The target was the S-adenosylmethionine decarboxylase proenzyme from Thermoprotei.

Target sequence: MQEARAKLGSIPVVGKHYYGEAYGIDSGLLSNEDLLKHIVIAAARRANMHVVEVNSWRFKGGDKEGVSVIALVLESHIAVHTWPAYGYATIDVYTCGEHSDPLSAFRYIISQLRPKRYTINYSDRSYKYPL

Starting minibinder sequence: SSLKEEGEKMVKEFIEKVKKQPGLDDPFVMMKLQHELMDQAMALLHKWAAENGPPSRKEMREFMLVIAKALRELKKLKDS

Computed backbone of the complex, before any changes:
């Protein structure tokens, strides 16, 4: 049927993933669960992503202490994991929606964490037809 | 099957696996498990969408709520 073909043919399973590691971040910031949660929510909004639920928790254990924040959005998710003792965080921004801007979410998180250095990587897992 | 039903099956199998493994009090193990859950969720979504077309907004919300429940279950296992 023409609608079924157009649905398969014109879209779009978008699978854009920006990810990276950030170093030399203030340990007080990386220990602050509420602030990190706010940063991730704001990143989602800047990327035109629609938050369904934000899950965060604090890990205890000396130098393994850290924070995990995962925002589930209609477009997929944003994740930040921190290790305050090492000034280190990982960032993942994943979107399946063409309307969203995962790079702007990633850059916003970097602007708020203010690392001395970071990496940024991109993976395109979008379904592309015709093959 | 619906995306919600496939998500529920995947989450059930994932949580059963997690309950059988040691080291759930180690933050590194728990962060790896969060990552694995999200990887499996995204793989399922992409496979389902390749077969069924892009999910509706309602289908995505229901799926993400299934994943959110799984994350809450992981947190309970971490805290217990």
């Amino acid at each position: 049927m023409q609608e079924a073909r157009a649905k398969l043919g014109s879209i779009p399973v978008v699978g854009k993933h920006y990810y990276g590691e950030a170093y030399g971040i203030d340990s007080g910031l990386l220990s602050n669960e509420d602030l990190l949660k706010h940063i991730v929510i704001a990143a989602a909004r800047r990327a035109n992503m629609h938050v369904v639920e934000v899950n965060s928790w604090r890990f205890k254990g000396g130098d393994k202490e850290g924070v995990s924040v995962i925002a589930l959005v209609l477009e997929s998710h944003i994740a930040v994991h921190t290790w305050p003792a090492y000034g280190y965080a990982t960032i993942d921004v994943y979107t399946c929606g063409e309307h969203s801007d995962p790079l702007s979410a990633f850059r916003y998180i970097i602007s708020q964490l203010r690392p001395k250095r970071y990496t940024i990587n991109y993976s395109d897992r979008s379904y592309k037809y015709p093959l | 099957s619906s995306l919600k039903e496939e998500g529920e099956k995947m989450v059930k199998e994932f949580i059963e696996k997690v309950k059988k493994q040691p080291g759930l009090d180690d933050p590194f193990v728990m962060m790896k498990l969060q990552h694995e859950l999200m990887d499996q969720a995204m793989a399922l979504l992409h496979k389902w969408a390749a077969e069924n077309g892009p999910p509706s907004r309602k289908e995505m919300r229901e799926f993400m709520l299934v994943i959110a429940k799984a994350l809450r279950e992981l947190k309970k296992l971490k805290d217990s």

All structures and binding outcomes described here were computed, not measured.

## Mutant 1: positions 35 and 46

The binder's second helix received two edits, histidine 35 to aspartate and histidine 46 to glutamate. His35 had only grazed target Asp92, and His46 a target patch including Val13, Tyr94 and Arg125. For this mutant, predicted association was favored over the starting design, making it the incumbent, the best design so far and the basis for further edits.

Asp35 hydrogen-bonded to target His81, and Glu46 formed a salt bridge with target Arg125. Binder Met42 gained contact with target Ser76, while binder Ala49 lost target Val13. Replacing glancing contacts with complementary polar pairs probably helped, although neither edit was tested alone.

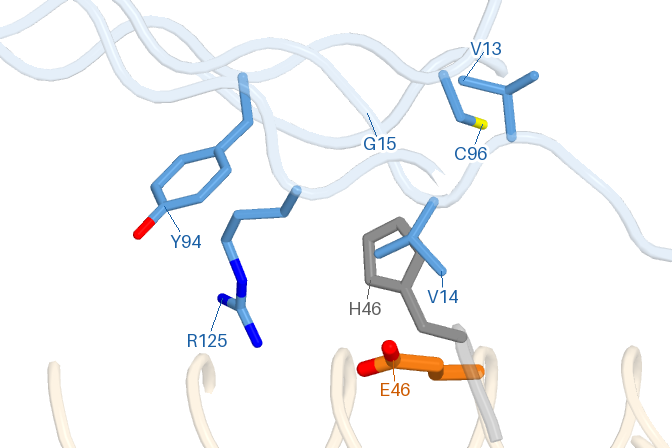
Histidine 46 to glutamate, with the old side chain in gray, the new in orange, and target residues including Val13, Tyr94 and Arg125 in blue. Dashes in these pictures mark polar contacts in a single prediction; the discussion ignores those that don't recur across predictions.

## Mutant 2: position 61

In the binder's third helix, arginine 61, which lay against target Leu74, was changed to leucine. The computed binding verdict was strongly unfavorable. Leu61 kept that contact and added target Val52, so the contacts did not explain the loss. The arginine's charge or compatibility with solvent may have mattered.

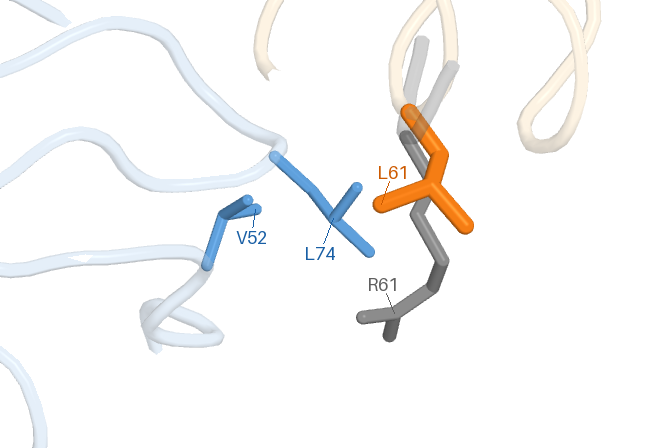
Arginine 61 to leucine, beside target Val52 and Leu74.

## Mutant 3: positions 27 and 71

This mutant combined proline 27 to alanine, in the second helix, with leucine 71 to phenylalanine, in the third. Pro27 had touched target Phe59 and Lys64, and Leu71 target Asn55, Ile70 and Leu72. Binding was expected to fall sharply relative to the incumbent. Ala27 lost target Lys64, and Phe71 lost target Asn55. The rigid ring may have fitted the target's strands poorly, but this pair alone could not assign responsibility.

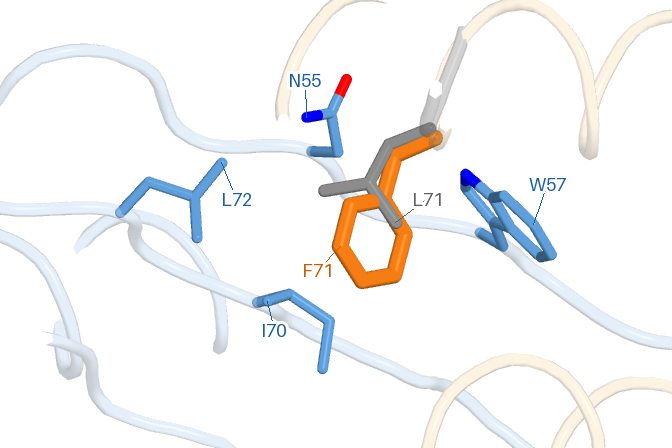
Leucine 71 to phenylalanine, with target Asn55, Trp57, Ile70 and Leu72.

## Mutant 4: position 42

Methionine 42, on the binder's second helix, rested on target Ser76 and His77 and was changed to phenylalanine. With this edit in place, the binder was predicted to bind worse. Phe42 only brushed Ser76 and lost His77, suggesting that flexible methionine followed this surface better than a flat ring could.

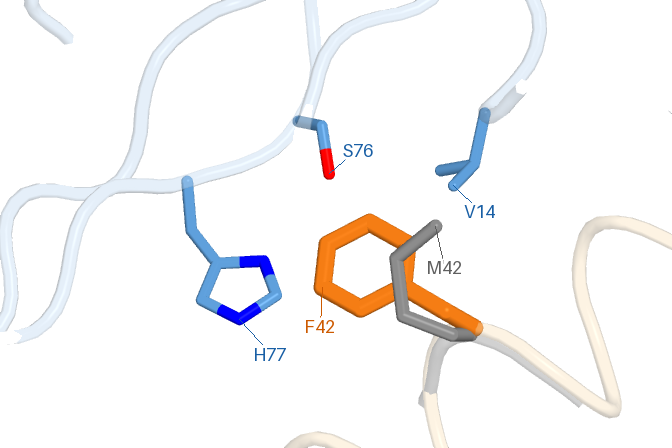
Methionine 42 to phenylalanine, near target Val14, Ser76 and His77.

## Mutant 5: positions 54 and 72

The edits were proline 54 to valine, in a binder loop without lasting target contact, and arginine 72 to histidine, at a third-helix salt bridge with target Glu53. The modelled interaction was weaker than the incumbent's. Val54 skimmed target Ser10 and Ile11, while His72 hydrogen-bonded to Glu53. Losing the charge pair was a plausible cause, though removing proline might also have loosened the loop.

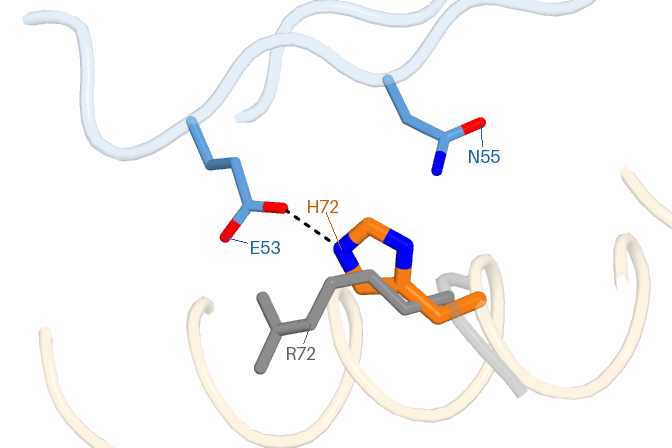
Arginine 72 to histidine, with target Glu53 and Asn55.

## Mutant 6: positions 34 and 60

Glutamine 34 to tyrosine, in the second helix, accompanied methionine 60 to phenylalanine, in the third. Gln34 had lain against target Trp57 and Ile70 and hydrogen-bonded to target Ser68, while Met60 had touched target Leu74. Predicted association was heavily disfavored relative to the incumbent. The binder could not be placed reliably, so its new contacts were unknown. Either ring might have crowded the interface.

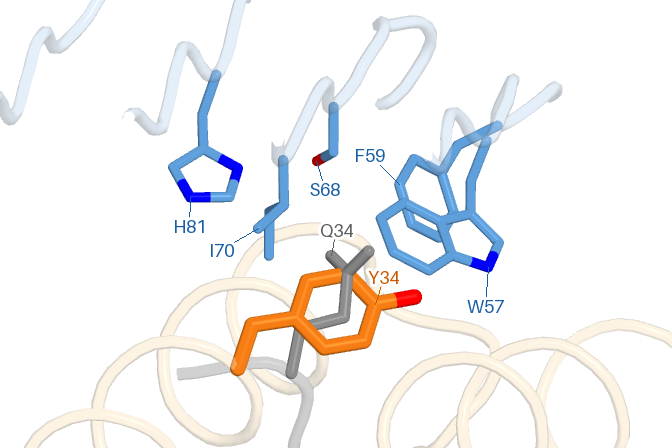
Glutamine 34 to tyrosine, with target residues including Trp57, Ser68 and Ile70.

## Mutant 7: positions 60 and 68

The binder's third helix received methionine 60 to tyrosine and alanine 68 to phenylalanine, at positions touching target Leu74 and Glu53, respectively. The computed verdict on binding was strongly unfavorable, and no dependable bound arrangement emerged. As in the preceding mutant, position 60 held an aromatic residue, but a large ring replacing alanine could equally have held the helix away from the target.

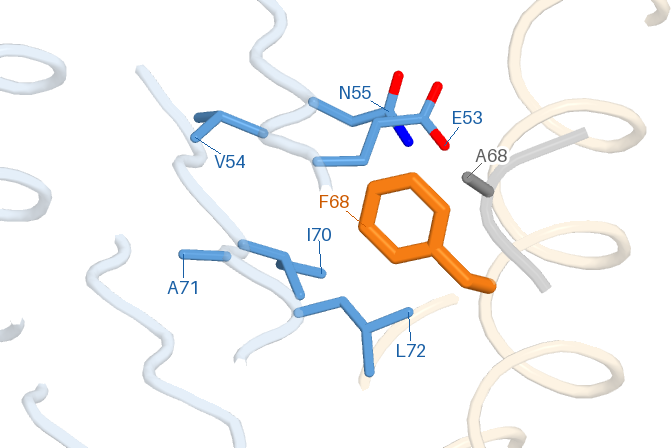
Alanine 68 to phenylalanine, with target residues including Glu53, Asn55 and Leu72.

## Mutant 8: position 53

Glycine 53, a binder loop residue with no persistent target contact, was changed to threonine. Binding was expected to stay about level, and the incumbent was retained. Thr53 likewise did not engage the target, which probably explained the indifference, although binder Met31 picked up target His81.

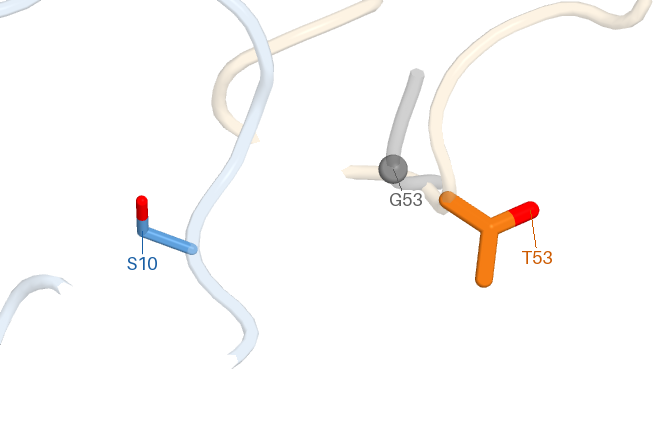
Glycine 53 to threonine, shown with target Ser10.

## Mutant 9: position 34

The edit glutamine 34 to methionine replaced the binder side chain that touched target Trp57 and Ile70 and hydrogen-bonded to Ser68. The mutant was predicted to bind about as well as the incumbent and was not adopted. Met34 contacted target Trp57, Phe59 and Ser68, while binder Leu71 replaced binder Leu74 against Trp57. New nonpolar packing may have offset the lost hydrogen bond and Ile70 contact.

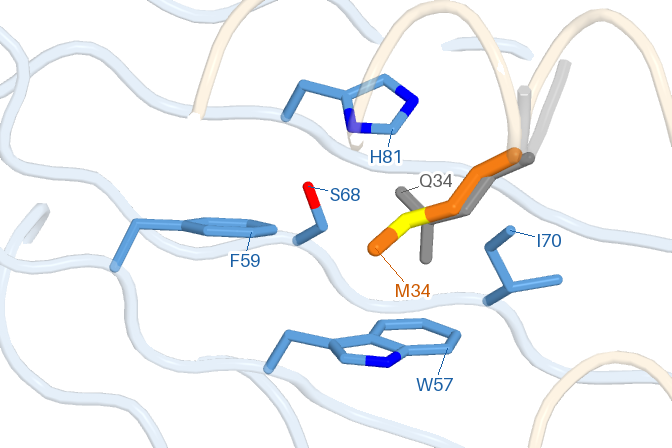
Glutamine 34 to methionine, with target residues including Trp57, Phe59 and Ser68.

## Mutant 10: position 34

Glutamine 34 was next changed to isoleucine, at the same site beside target Trp57, Ser68 and Ile70. Carrying this edit, the binder formed a stronger predicted interaction and became the incumbent.

Ile34 kept Trp57 and Ile70 but gave up the Ser68 hydrogen bond. Target Trp57 also gained binder Leu71 while losing binder Leu74 and Lys78. A compact, branched hydrophobe apparently suited this greasy patch. Since methionine had brought no gain, shape probably mattered as well as hydrophobicity.

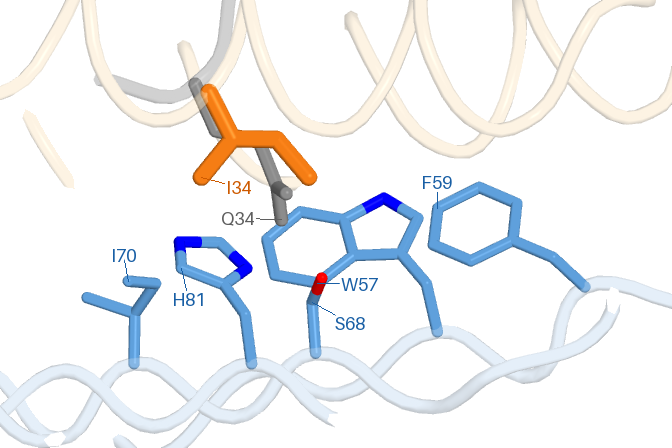
Glutamine 34 to isoleucine, with target residues including Trp57, Ser68 and Ile70.

## Mutant 11: position 71

Leucine 71 to phenylalanine was now tested alone, with the binder's leucine nestled against target Asn55, Trp57, Ile70 and Leu72. Computed association was strongly disfavored relative to the incumbent. Phe71 touched the same residues, so the contacts offered no explanation. The site probably fitted leucine's shape closely, and this edit could have accounted for the decline of mutant 3.

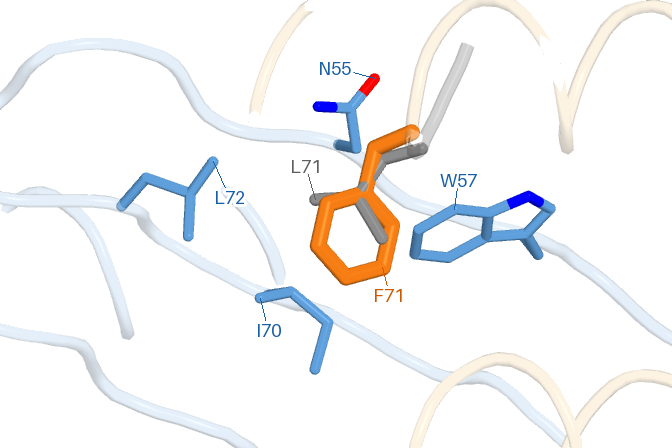
Leucine 71 to phenylalanine, beside target Asn55, Trp57, Ile70 and Leu72.

## Mutant 12: positions 31 and 61

Methionine 31 to alanine, in the second helix, was paired with arginine 61 to leucine. Met31 had contacted target Phe59, Gly66 and Trp83, and Arg61 target Leu74. The predicted binding verdict was unfavorable.

Ala31 touched target His81 and Trp83, and Leu61 target Val52 and Leu74. Among other shifts, binder Asp35 approached the like-charged target Asp92, and binder Met64 lost target Leu72. Given mutant 2, the leucine was the likelier cause.

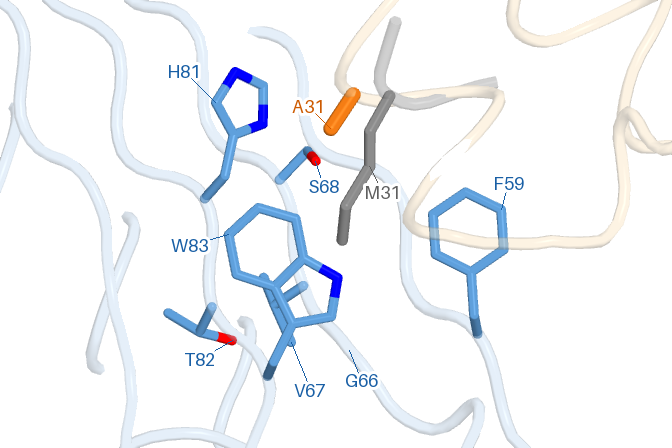
Methionine 31 to alanine, with target residues including Phe59, His81 and Trp83.

## Mutant 13: positions 64 and 68

The third helix received methionine 64 to arginine and alanine 68 to glycine. Met64 had lain against target Val52, Leu72 and Ser76, and Ala68 against target Glu53. Binding was expected to increase, and this mutant became the incumbent.

Arg64 kept Val52 and Ser76 and hydrogen-bonded to the backbone of target Val73 and Leu74, whereas Gly68 made only faint contact. Binder Leu45 and Ala49 also gained target Val13, and binder Arg57 reached target Leu74. Arginine plausibly combined packing along its stem with polar anchoring at its tip, though glycine may have helped the helix settle, and the edits were not separated.

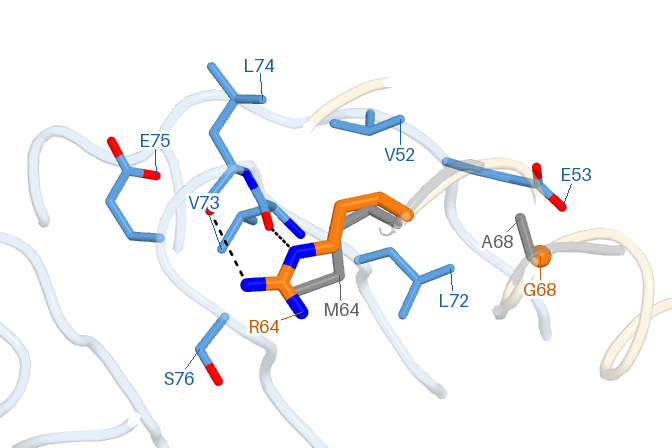
Methionine 64 to arginine and alanine 68 to glycine, with target residues including Val52, Glu53, Val73 and Leu74.

## Mutant 14: position 31

Methionine 31 to alanine was tested alone, shortening a binder side chain that touched target Phe59, Gly66, His81 and Trp83. The mutant was predicted to bind about equally well, and the incumbent stood. Ala31 kept His81 and Trp83, binder Ile34 gained target His81, and binder Met38 lost target Ile70. Methionine's reach thus seemed dispensable, further implicating Leu61 in mutant 12.

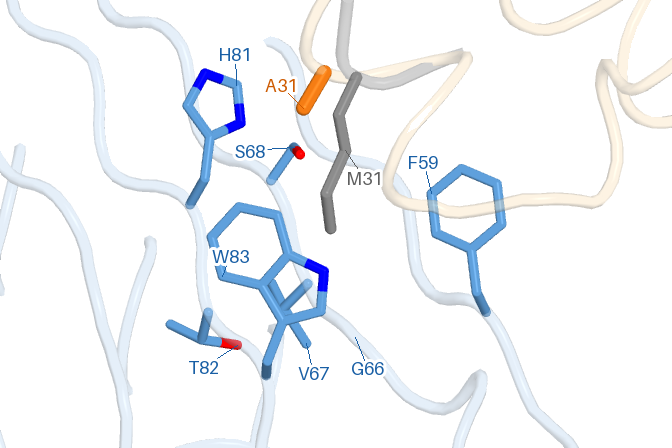
Methionine 31 to alanine, near target residues including Phe59, Gly66, His81 and Trp83.

## Mutant 15: position 78

Lysine 78, near the end of the binder's third helix, was changed to glutamate. It had touched target Phe59 and hydrogen-bonded to the backbone of target Arg58. The modelled interaction roughly matched that of the incumbent, which was kept. Glu78 retained only the Phe59 contact, suggesting that the hydrogen bond, perhaps in competition with water, contributed little.

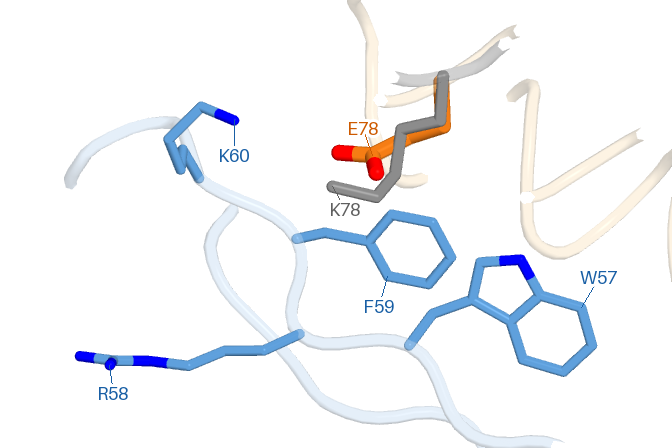
Lysine 78 to glutamate, with target Trp57, Arg58, Phe59 and Lys60.

## Mutant 16: position 27

Proline 27 to alanine was tested alone, where the binder met target Phe59 and Lys64. The computed binding verdict was neutral, and the edit was not carried forward. Ala27 kept Phe59 but lost Lys64, an apparently minor contact, which again pointed to phenylalanine as the liability in mutant 3.

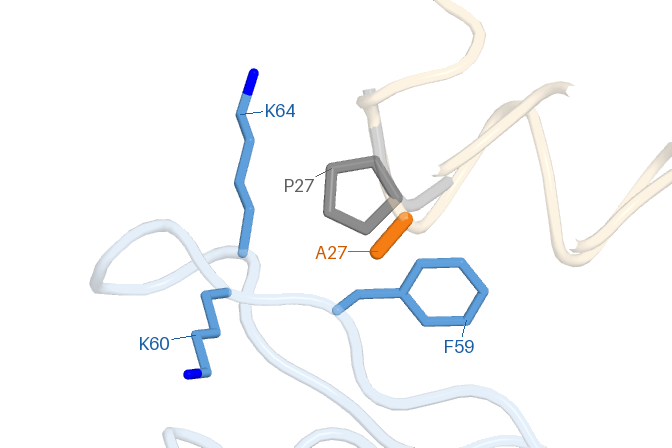
Proline 27 to alanine, beside target Phe59, Lys60 and Lys64.

## The final design

The best design was mutant 13, which differed from the start by Ile34, Asp35, Glu46, Arg64 and Gly68. Its predicted binding was far better than the starting design's, and its interface was modelled with confidence.

Final sequence: SSLKEEGEKMVKEFIEKVKKQPGLDDPFVMMKLIDELMDQAMALLEKWAAENGPPSRKEMREFRLVIGKALRELKKLKDS

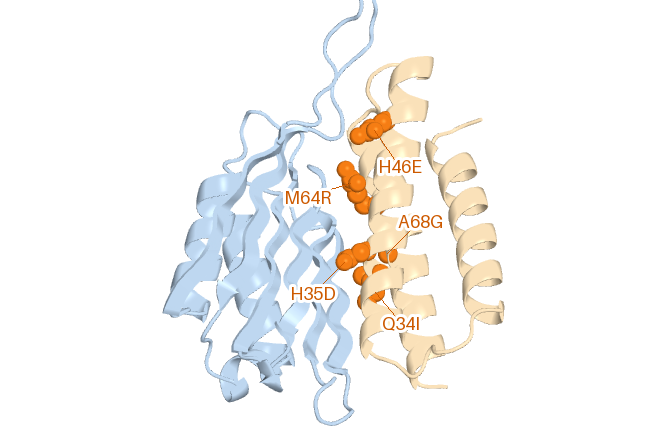
The final complex, with the target in pale blue, the binder in pale orange and side chains that differ from the start as orange spheres.

The predictions favored two helices laying aliphatic side chains across the target's strands. At the center, binder Ile34, Met38, Ile67 and Leu71 covered target Trp57, Ile70 and Leu72, although positions 38 and 67 were never varied. Position 34 did best with a compact, branched hydrophobe, 71 with leucine and 42 with flexible methionine.

Around this core, the favored designs offered complementary polar groups: acids at binder positions 35 and 46 for target His81 and Arg125, arginine at 72 for target Glu53, and arginine at 64, accompanied by glycine at 68, for the target's backbone. Binder positions 27, 31, 53 and 78 tolerated the substitutions tried.

The predictions argued against leucine in place of binder Arg61 and against added aromatic bulk. Phenylalanine was disfavored on its own at 42 and 71, while rings at 34, 60 and 68 were tested, and disfavored, only in pairs. Matching the target's shape and polarity appeared to matter more than enlarging side chains.